The target was a VHS domain-containing protein from a euteleost fish, in a sequence that may represent just one domain. The site was a mostly helical surface with a short loop, mixing acidic, aromatic and aliphatic side chains. The binder was an antibody Fv.

Target sequence: SNTGKSHFLTALEYATSSSLQSEDWALNMDICDIINETEEGPRDSYKAIKKRIVGNKNFREVMLALTVSVTFTSLIHHTFSFSS

Starting design: VH: DVQLQESGPSLVKPSQTLSLTCSVTGDPDTLSLYSWIRKFPGNRLEYMGYVMFTGNTKYNPSLKSRISITRDTSKNQYYLDLNSVTTEDTATYYCANTARYYWGQGTLVTVSA VL: DIVLTQSPATLSVTPGNSVSLSCRASQSIEVVLHWYQQKSHESPRLLIKFVSFPQSGIPSRFSGSGSGTDFTLSINSVETEDFGMYFCQQVPSSNRTFGGGTKLEIK

Here is the predicted structure of the unmutated complex.
Amino acid sequence: SNTGKSHFLTALEYATSSSLQSEDWALNMDICDIINETEEGPRDSYKAIKKRIVGNKNFREVMLALTVSVTFTSLIHHTFSFSS
Amino acid sequence: DVQLQESGPSLVKPSQTLSLTCSVTGDPDTLSLYSWIRKFPGNRLEYMGYVMFTGNTKYNPSLKSRISITRDTSKNQYYLDLNSVTTEDTATYYCANTARYYWGQGTLVTVSA
Amino acid sequence: DIVLTQSPATLSVTPGNSVSLSCRASQSIEVVLHWYQQKSHESPRLLIKFVSFPQSGIPSRFSGSGSGTDFTLSINSVETEDFGMYFCQQVPSSNRTFGGGTKLEIK
Repeated sequence: SNTGKSHFLTALEYATSSSLQSEDWALNMDICDIINETEEGPRDSYKAIKKRIVGNKNFREVMLALTVSVTFTSLIHHTFSFSS
Repeated sequence: DVQLQESGPSLVKPSQTLSLTCSVTGDPDTLSLYSWIRKFPGNRLEYMGYVMFTGNTKYNPSLKSRISITRDTSKNQYYLDLNSVTTEDTATYYCANTARYYWGQGTLVTVSA
Repeated sequence: DIVLTQSPATLSVTPGNSVSLSCRASQSIEVVLHWYQQKSHESPRLLIKFVSFPQSGIPSRFSGSGSGTDFTLSINSVETEDFGMYFCQQVPSSNRTFGGGTKLEIK
């Protein structure tokens, strides 16, 4: 694993990596649960997802990241609502 | 609180279909996934598969030819059908919510002539 | 398919002592590994997601570490309520394989 990076962020990078053949909704739900349990989770996951999307020519990674984003929006919108 | 309860027969004969129901109360999340897991004598656990809120499923490849997981969202119920059972399918069967990992109490099903 | 090998199969411990339970994957699974506890007459209980994230309500004496192929569940100062089976599970595949389990029992 990467030095200084939390295991949940490594799992999120795995879930949005082109090495993953297709979206894994169960994995995404597991990650989303962790995001909801930490104060930094929403911010850190947003940054990681944005990084996978913005300027990325790898279509599979972008689509995987969008799938994770839909999962987060649907399950953790209460958390983001309170923070804005 | 979310509560899950498995129900169905405790005894099934070989070659028949094992059919179980998971009844769910208190789960407000429309994006949930529900899984079936079984525990064999000797404490080995096997993940069987899940059904998504969309109705789509994903199954353990070792069971793919015999398993069906379905749902009735109006009743908040999730179903397991396992065809052509043998004594090796004797196990305690659990349903579980994927996102928050609420588990039912499990139901023992014995396959015996 | 990925095989998870847990060791030891049985671990006897006097309450108050600390233990480590091993889970080894036949291939790298990075950090996508969960830990479960199952006490007698109970359903499995998720302890830790993704190697190191304890679930709500899990005592702080439980912790996880590792990456790649070699993973450890540590229990600092075992209590009598901790005896039972412990399972690891790899998460990214459709068969979401469990290890064979470690039985933690009183010495």

All structures and changes in binding described here were computed, not measured. Binder residues carry H: (heavy chain) or L: (light chain) and are numbered sequentially along each chain, not by an antibody scheme. Residues without a prefix belong to the target.

At the start, the light chain lay against His7, Thr10, Ala11, Tyr14, Leu27, Ile31 and Ile34. The heavy chain covered Trp25, Ala26 and Met29, and both chains reached Asp30.

## Candidate 1

H:L33R put arginine in place of a CDR-H1 leucine that rested on Trp25, Ala26 and Met29. The modeled complex suggested that this loosened binding relative to the starting design. No reliable pose emerged, but a long, charged side chain was probably a poor match for that nonpolar patch.

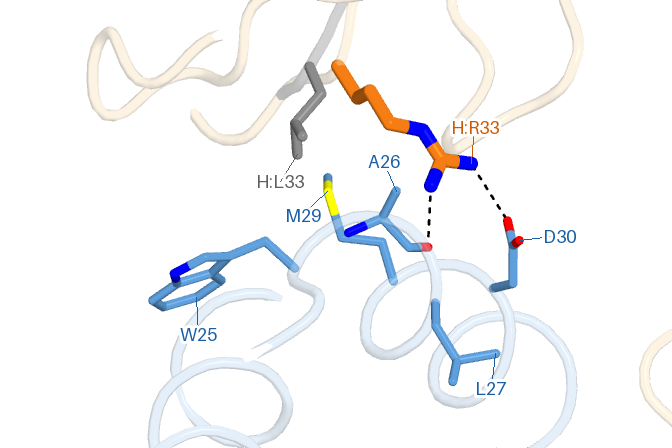
H:L33R near Trp25, Ala26 and Met29, with the old side chain gray, the new one orange and target residues blue, as in all close-ups. Here and below, any dashes link polar atoms that lie close in one sampled model; the text goes by what most predictions agree on, which may be fewer bonds.

## Candidate 2

L:S52Y/P54S/R96V changed a CDR-L2 serine hydrogen-bonded to His7, a nearby proline with no stable contact, and a CDR-L3 arginine paired with Asp30. Following these mutations, predicted binding was greatly reduced, and the complex could not be modeled with confidence. Losing the salt bridge and crowding His7 were both plausible causes.

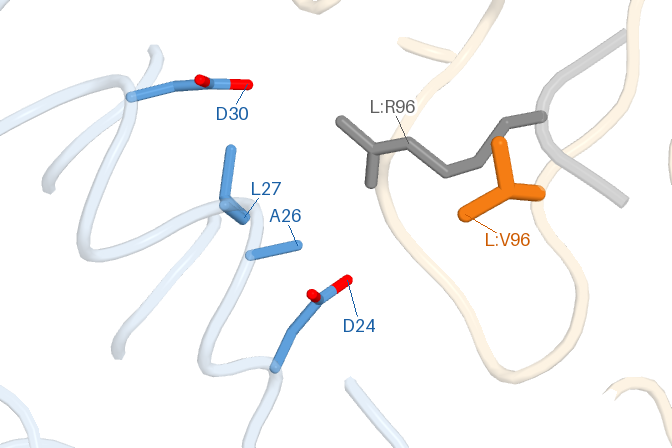
L:R96V with Asp24, Ala26, Leu27 and Asp30.

## Candidate 3

L:F53Y added a hydroxyl to a CDR-L2 ring that touched Ile34. After this mutation, the binder showed a predicted gain in affinity, and it became the best design so far. The tyrosine kept Ile34, lay against His7 and Phe8, and hydrogen-bonded to the backbone of both. L:Val32 also reached Ala11. The hydroxyl likely anchored the ring to main-chain groups that phenylalanine could not bond with.

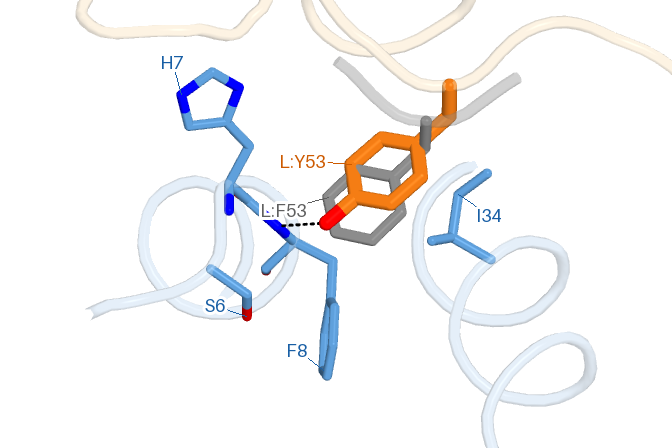
L:F53Y with Ser6, His7, Phe8 and Ile34.

## Candidate 4

H:L31I exchanged a CDR-H1 leucine, then touching Ser74, for its isomer. This candidate was predicted to bind about as tightly as the best design so far, which was retained. The isoleucine met Met29 instead, and L:Val32 lost Ala11. One small contact appeared to have been traded for another.

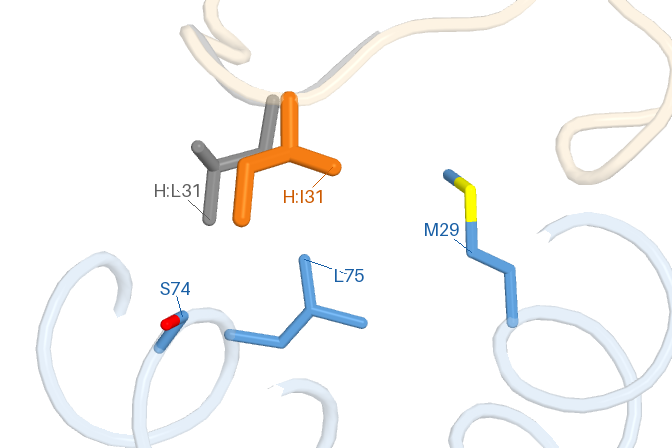
H:L31I with Met29, Ser74 and Leu75.

## Candidate 5

H:L33K and L:V31T/V91I altered the leucine on Trp25, Ala26 and Met29, a CDR-L1 valine on His7, Thr10 and Ala11, and a CDR-L3 valine that grazed Asp24 and Leu27. According to the structural model, they decreased binding.

The lysine bonded to the Ala26 backbone and paired with Asp30, but gave up Trp25 and Met29. The threonine bonded to the His7 backbone but left Ala11, while the isoleucine settled on Leu27. L:His34 also lost its hydrogen bond to Asp30. The new polar contacts apparently failed to repay the lost packing and the disturbance around Asp30.

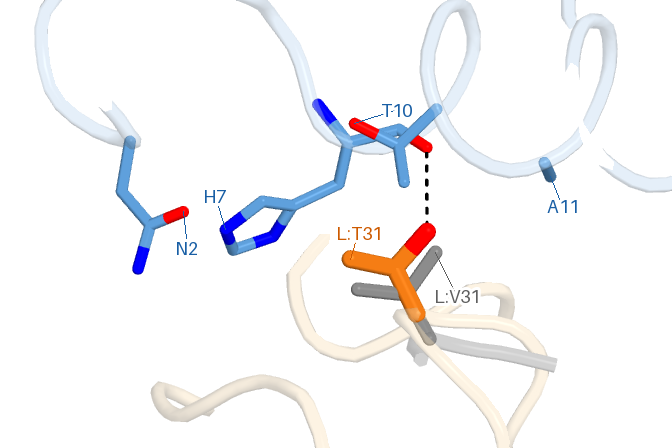
L:V31T with His7, Thr10 and Ala11.

## Candidate 6

H:L31P/L33F/R100S replaced the leucine on Ser74, the leucine on the Trp25 patch, and a CDR-H3 arginine paired with Asp33. Applied together, they yielded a binder predicted to be looser. Proline only brushed Met29, phenylalanine held Ala26 and Met29 but missed Trp25, and serine made no lasting contact. L:Lys49 gained a salt bridge to Glu37 but lost the one to Asp30. Weaker charge pairing and poorer coverage of Trp25 may both have contributed.

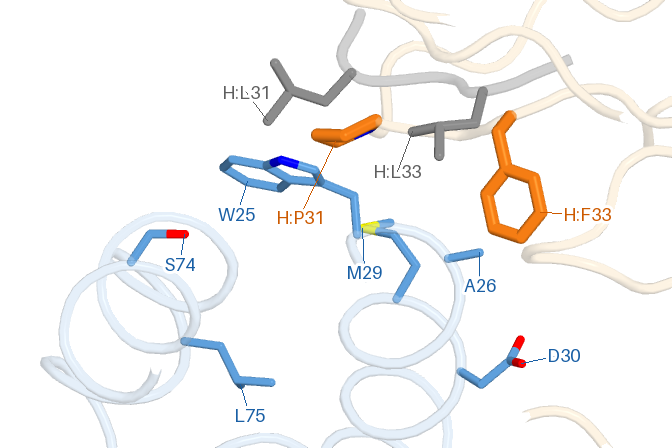
H:L31P/L33F with Trp25, Ala26, Met29, Ser74 and Leu75.

## Candidate 7

L:E30D/P92H shortened a CDR-L1 glutamate that skimmed Thr10 and Tyr14, and replaced a CDR-L3 proline lying on Tyr14. The modeled complex suggested tighter binding, and both mutations were carried forward.

The histidine stayed on Tyr14 and added a hydrogen bond through its own backbone, while the aspartate hardly engaged Thr10. H:Tyr50 gained contacts with Trp25, although L:Val31 and L:Val32 lost Ala11. Proline has no backbone NH, so replacing it may have enabled the new bond, but neither mutation was tested alone.

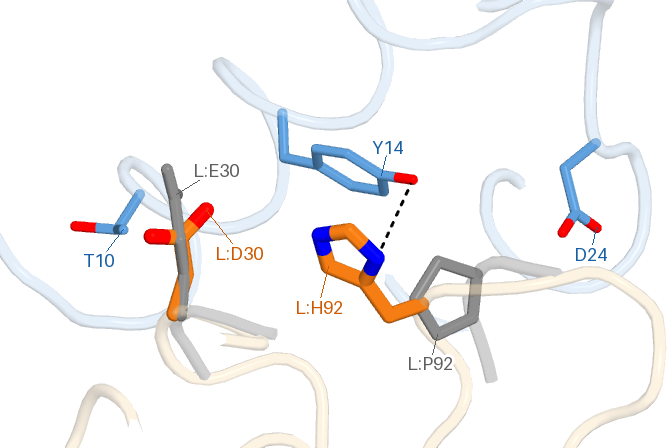
L:E30D/P92H with Thr10, Tyr14 and Asp24.

## Candidate 8

H:M52N and L:H92V/S93D changed a CDR-H2 methionine on Trp25, the histidine on Tyr14, and an adjacent serine with no persistent contact. Following these mutations, predicted binding was reduced. Asparagine still touched Trp25, valine kept both the packing and the backbone bond at Tyr14, and aspartate found no partner. H:Phe53 even gained Trp25 and Met29, so the contacts did not explain the decline.

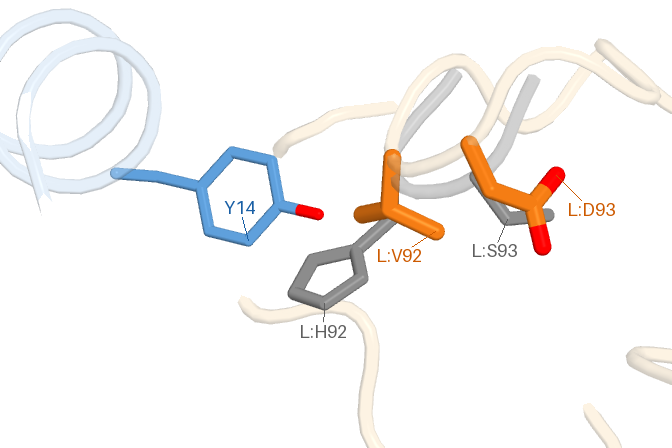
L:H92V/S93D beside Tyr14.

## Candidate 9

L:H92D changed only the histidine that lay on Tyr14 and bonded to it through the backbone. After this mutation, the binder showed a predicted loss in affinity relative to the best design so far. Aspartate kept those interactions and added another hydrogen bond to Tyr14, but L:Tyr53 lost its bond to the His7 backbone. A ring may have suited Tyr14 better, or the added negative charge may have been unfavorable near Glu23 and Asp24.

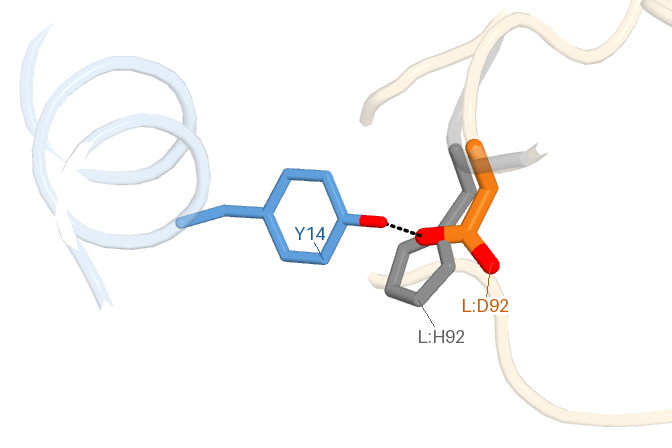
L:H92D beside Tyr14.

## Candidate 10

H:Y50N/R100E and L:H34L replaced a CDR-H2 tyrosine on Trp25 and Ala26, the arginine paired with Asp33, and a CDR-L1 histidine hydrogen-bonded to Asp30. This candidate was predicted to bind far more loosely and had no dependable pose. Removing an aromatic contact, placing an acid opposite Asp33 and depriving Asp30 of a partner could each have been costly.

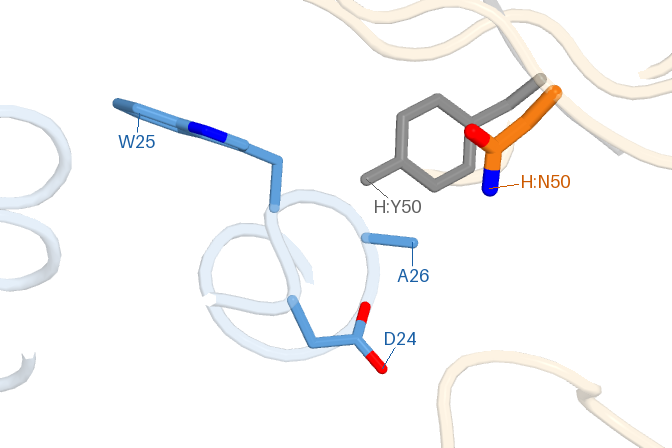
H:Y50N superimposed on the earlier design's pose, with Asp24, Trp25 and Ala26.

## Candidate 11

H:N56I and L:V32L/S94K changed a CDR-L1 valine on Tyr14, along with a CDR-H2 asparagine and a CDR-L3 serine that had no regular contacts. According to the structural model, they increased binding, and all three entered the best design so far.

The longer leucine spanned Ala11 and Tyr14. The lysine lay on Asp24 and hydrogen-bonded to the Ser22 side chain and the backbones of Ser22 and Glu23. The isoleucine made no consistent contact. Fuller packing and a positive group at the acidic loop probably helped, though their shares could not be separated.

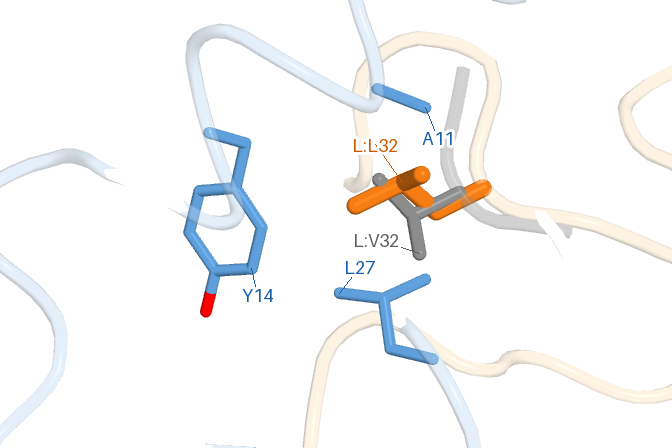
L:V32L with Ala11, Tyr14 and Leu27.

## Candidate 12

H:L33F/Y101R and L:F50D altered the leucine on the Trp25 patch, a CDR-H3 tyrosine bonded to Asp30, and a CDR-L2 phenylalanine nestled among Ala11, Leu27, Asp30, Ile31 and Ile34. Together they yielded a far looser binder in the prediction, with no trustworthy pose. A carboxylate in a mostly nonpolar pocket beside Asp30 was a likely liability, although the other mutations may have added to it.

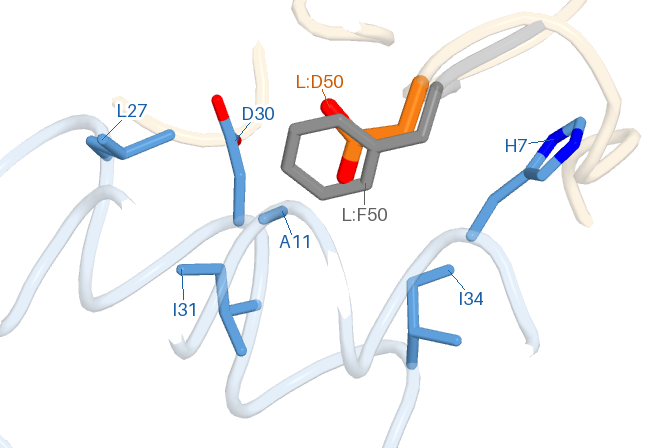
L:F50D overlaid on the earlier design's pose, with Ala11, Leu27, Asp30, Ile31 and Ile34.

## Candidate 13

H:T30S and L:K94T/R96K changed a CDR-H1 threonine that grazed His78, the lysine on the Ser22–Asp24 loop, and the arginine that touched Ala26 and paired with Asp30. The modeling suggested greatly loosened binding and left the pose uncertain. Threonine was probably too short to reach the loop. Lysine preserved the charge at L:96, but may not have reproduced the hydrogen-bond geometry of arginine.

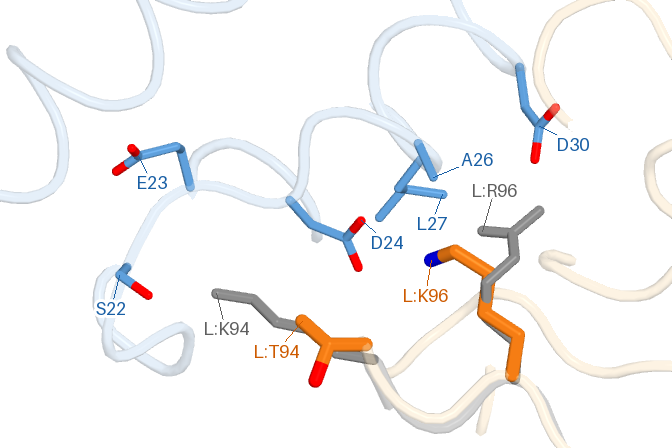
L:K94T/R96K placed on the earlier design's pose, with Ser22, Glu23, Asp24 and Asp30.

## Candidate 14

L:Y53F removed the hydroxyl from the tyrosine that touched His7, Phe8 and Ile34 and bonded to the backbone of the first two. Following this reversal, predicted binding was reduced. Phenylalanine retained only Ile34, and L:His92 lost a hydrogen bond to Tyr14. Mirroring candidate 3, this isolated change supported the hydroxyl as an anchor.

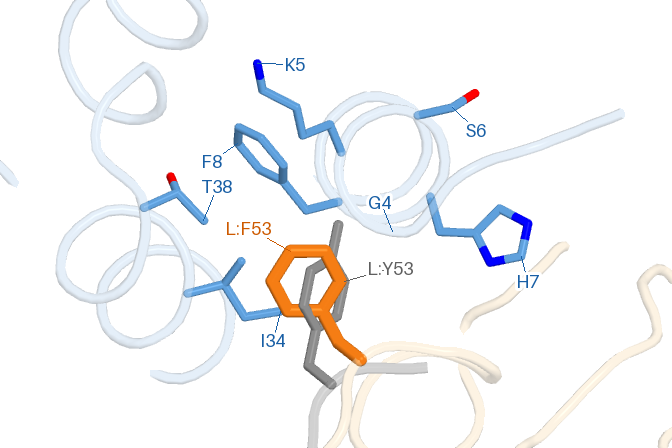
L:Y53F with His7, Phe8 and Ile34.

## Candidate 15

H:P28S and L:H92P replaced a CDR-H1 proline with no stable contact and the histidine that packed against and hydrogen-bonded to Tyr14. After these mutations, the binder showed a predicted loss in affinity. The serine only brushed Phe82. The restored proline touched Tyr14 without bonding to it, and L:Lys94 lost its bonds to Ser22 and Glu23. Proline may therefore have constrained CDR-L3 in a way that also displaced the lysine.

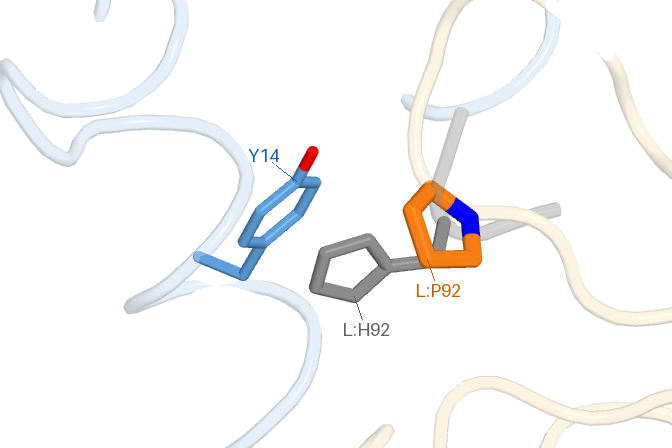
L:H92P beside Tyr14.

## Candidate 16

L:L32A/Y53V/K94G shortened the leucine on Ala11 and Tyr14, the tyrosine on His7, Phe8 and Ile34, and the lysine on the acidic loop. This candidate was predicted to bind far more loosely, and no convincing pose was found. The smaller residues presumably fell short of their partners in three separate parts of the site.

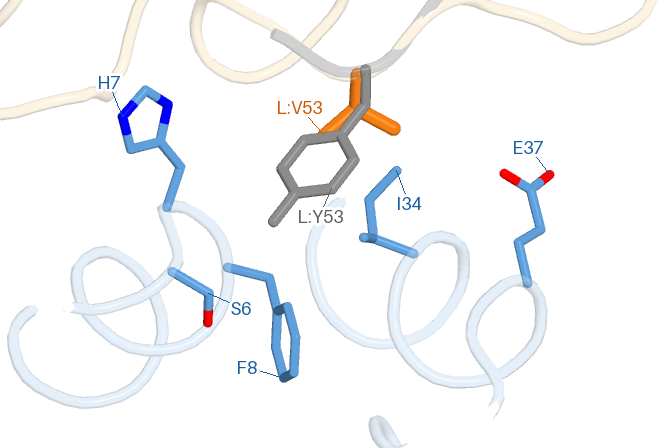
L:Y53V superimposed on the earlier design's pose, with His7, Phe8 and Ile34.

## Candidate 17

H:Y50F/Y101F and L:F50E changed a tyrosine now only skimming Trp25 and Ala26, the tyrosine bonded to Asp30, and the phenylalanine in the pocket by Leu27, Ile31 and Ile34. According to the structural model, they sharply decreased binding, leaving no reliable pose. As in candidate 12, an acid at L:50 coincided with loss of the H:Tyr101 hydroxyl, so either or both could have been responsible.

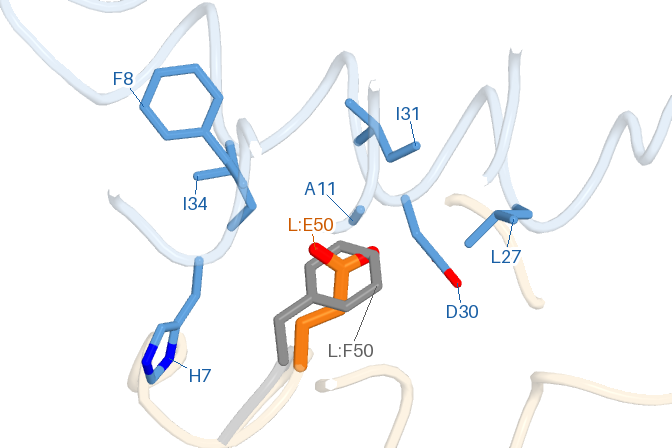
L:F50E overlaid on the earlier design's pose, with Ala11, Leu27, Asp30, Ile31 and Ile34.

## Candidate 18

H:T54L/A99P and L:D30I replaced a CDR-H2 threonine with no lasting contact, a CDR-H3 alanine on Met29, and the aspartate that grazed Thr10. Applied together, they yielded a binder predicted to be tighter, and all were kept.

Proline touched both Met29 and Asp33, isoleucine lay on Tyr14, and leucine remained without a steady partner. H:Arg100 gained a salt bridge to Glu37. A stiffer CDR-H3 and more nonpolar cover for Tyr14 were plausible reasons, but neither was isolated.

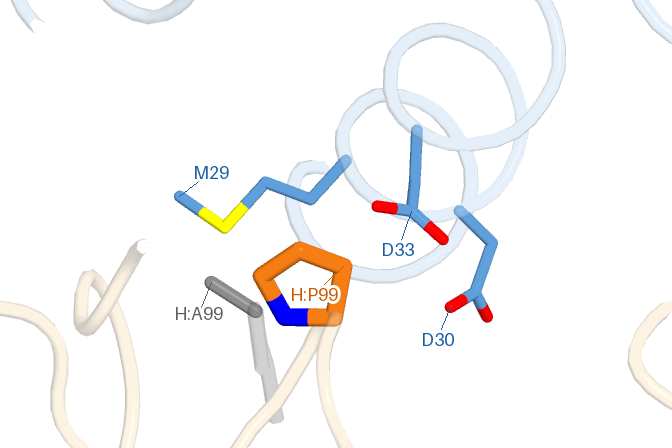
H:A99P with Met29, Asp30 and Asp33.

## The resulting design

Candidate 18 was the best overall, carrying H:T54L/N56I/A99P and L:E30I/V32L/F53Y/P92H/S94K. It was predicted to bind far better than the starting design, with a confidently modeled interface in which H:Ile56 also touched Trp25.

Final design: VH: DVQLQESGPSLVKPSQTLSLTCSVTGDPDTLSLYSWIRKFPGNRLEYMGYVMFLGITKYNPSLKSRISITRDTSKNQYYLDLNSVTTEDTATYYCANTPRYYWGQGTLVTVSA VL: DIVLTQSPATLSVTPGNSVSLSCRASQSIIVLLHWYQQKSHESPRLLIKFVSYPQSGIPSRFSGSGSGTDFTLSINSVETEDFGMYFCQQVHSKNRTFGGGTKLEIK

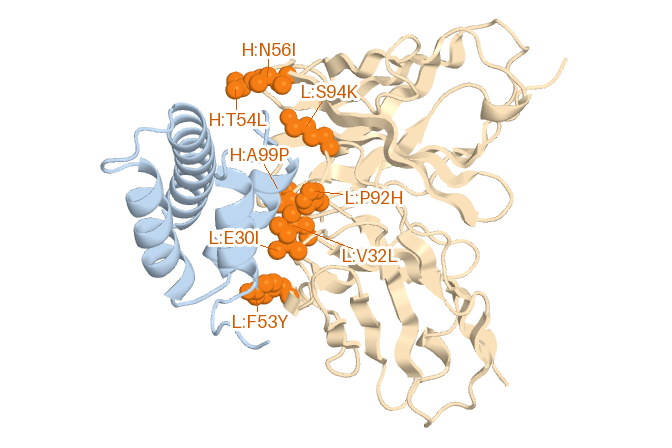
The whole final complex, with the target pale blue, the binder pale orange and side chains that differ from the start as orange spheres.

## What the target favored

The predictions favored an aromatic CDR-L2 against the helices. L:Phe50 filled the pocket formed by Ala11, Leu27, Ile31 and Ile34, and L:Tyr53 bonded to the His7 and Phe8 backbone. That hydroxyl had the clearest support, having been tested alone in both directions. Around Tyr14, the best arrangement was aliphatic residues at L:30 and L:32 with histidine at L:92. On the heavy chain, leucine at H:33 covered Trp25, Ala26 and Met29 and was never bettered, with H:Met52 and H:Pro99 alongside.

At the acidic residues, the models favored well-placed donors and positive charges. Asp30 was held by L:His34, L:Lys49, L:Arg96 and H:Tyr101, Asp33 and Glu37 by H:Arg100, and the Ser22–Asp24 loop by L:Lys94.

The predictions argued against arginine at H:33 and aspartate at L:92, each tested alone. Evidence from combined mutations also counted against acids at L:50 or H:100, proline at L:92, replacing L:Arg96, and shortening L:Leu32, L:Tyr53 or L:Lys94. Extra hydrogen bonds or salt bridges did not improve predicted binding when they came with the loss of established packing or bonds.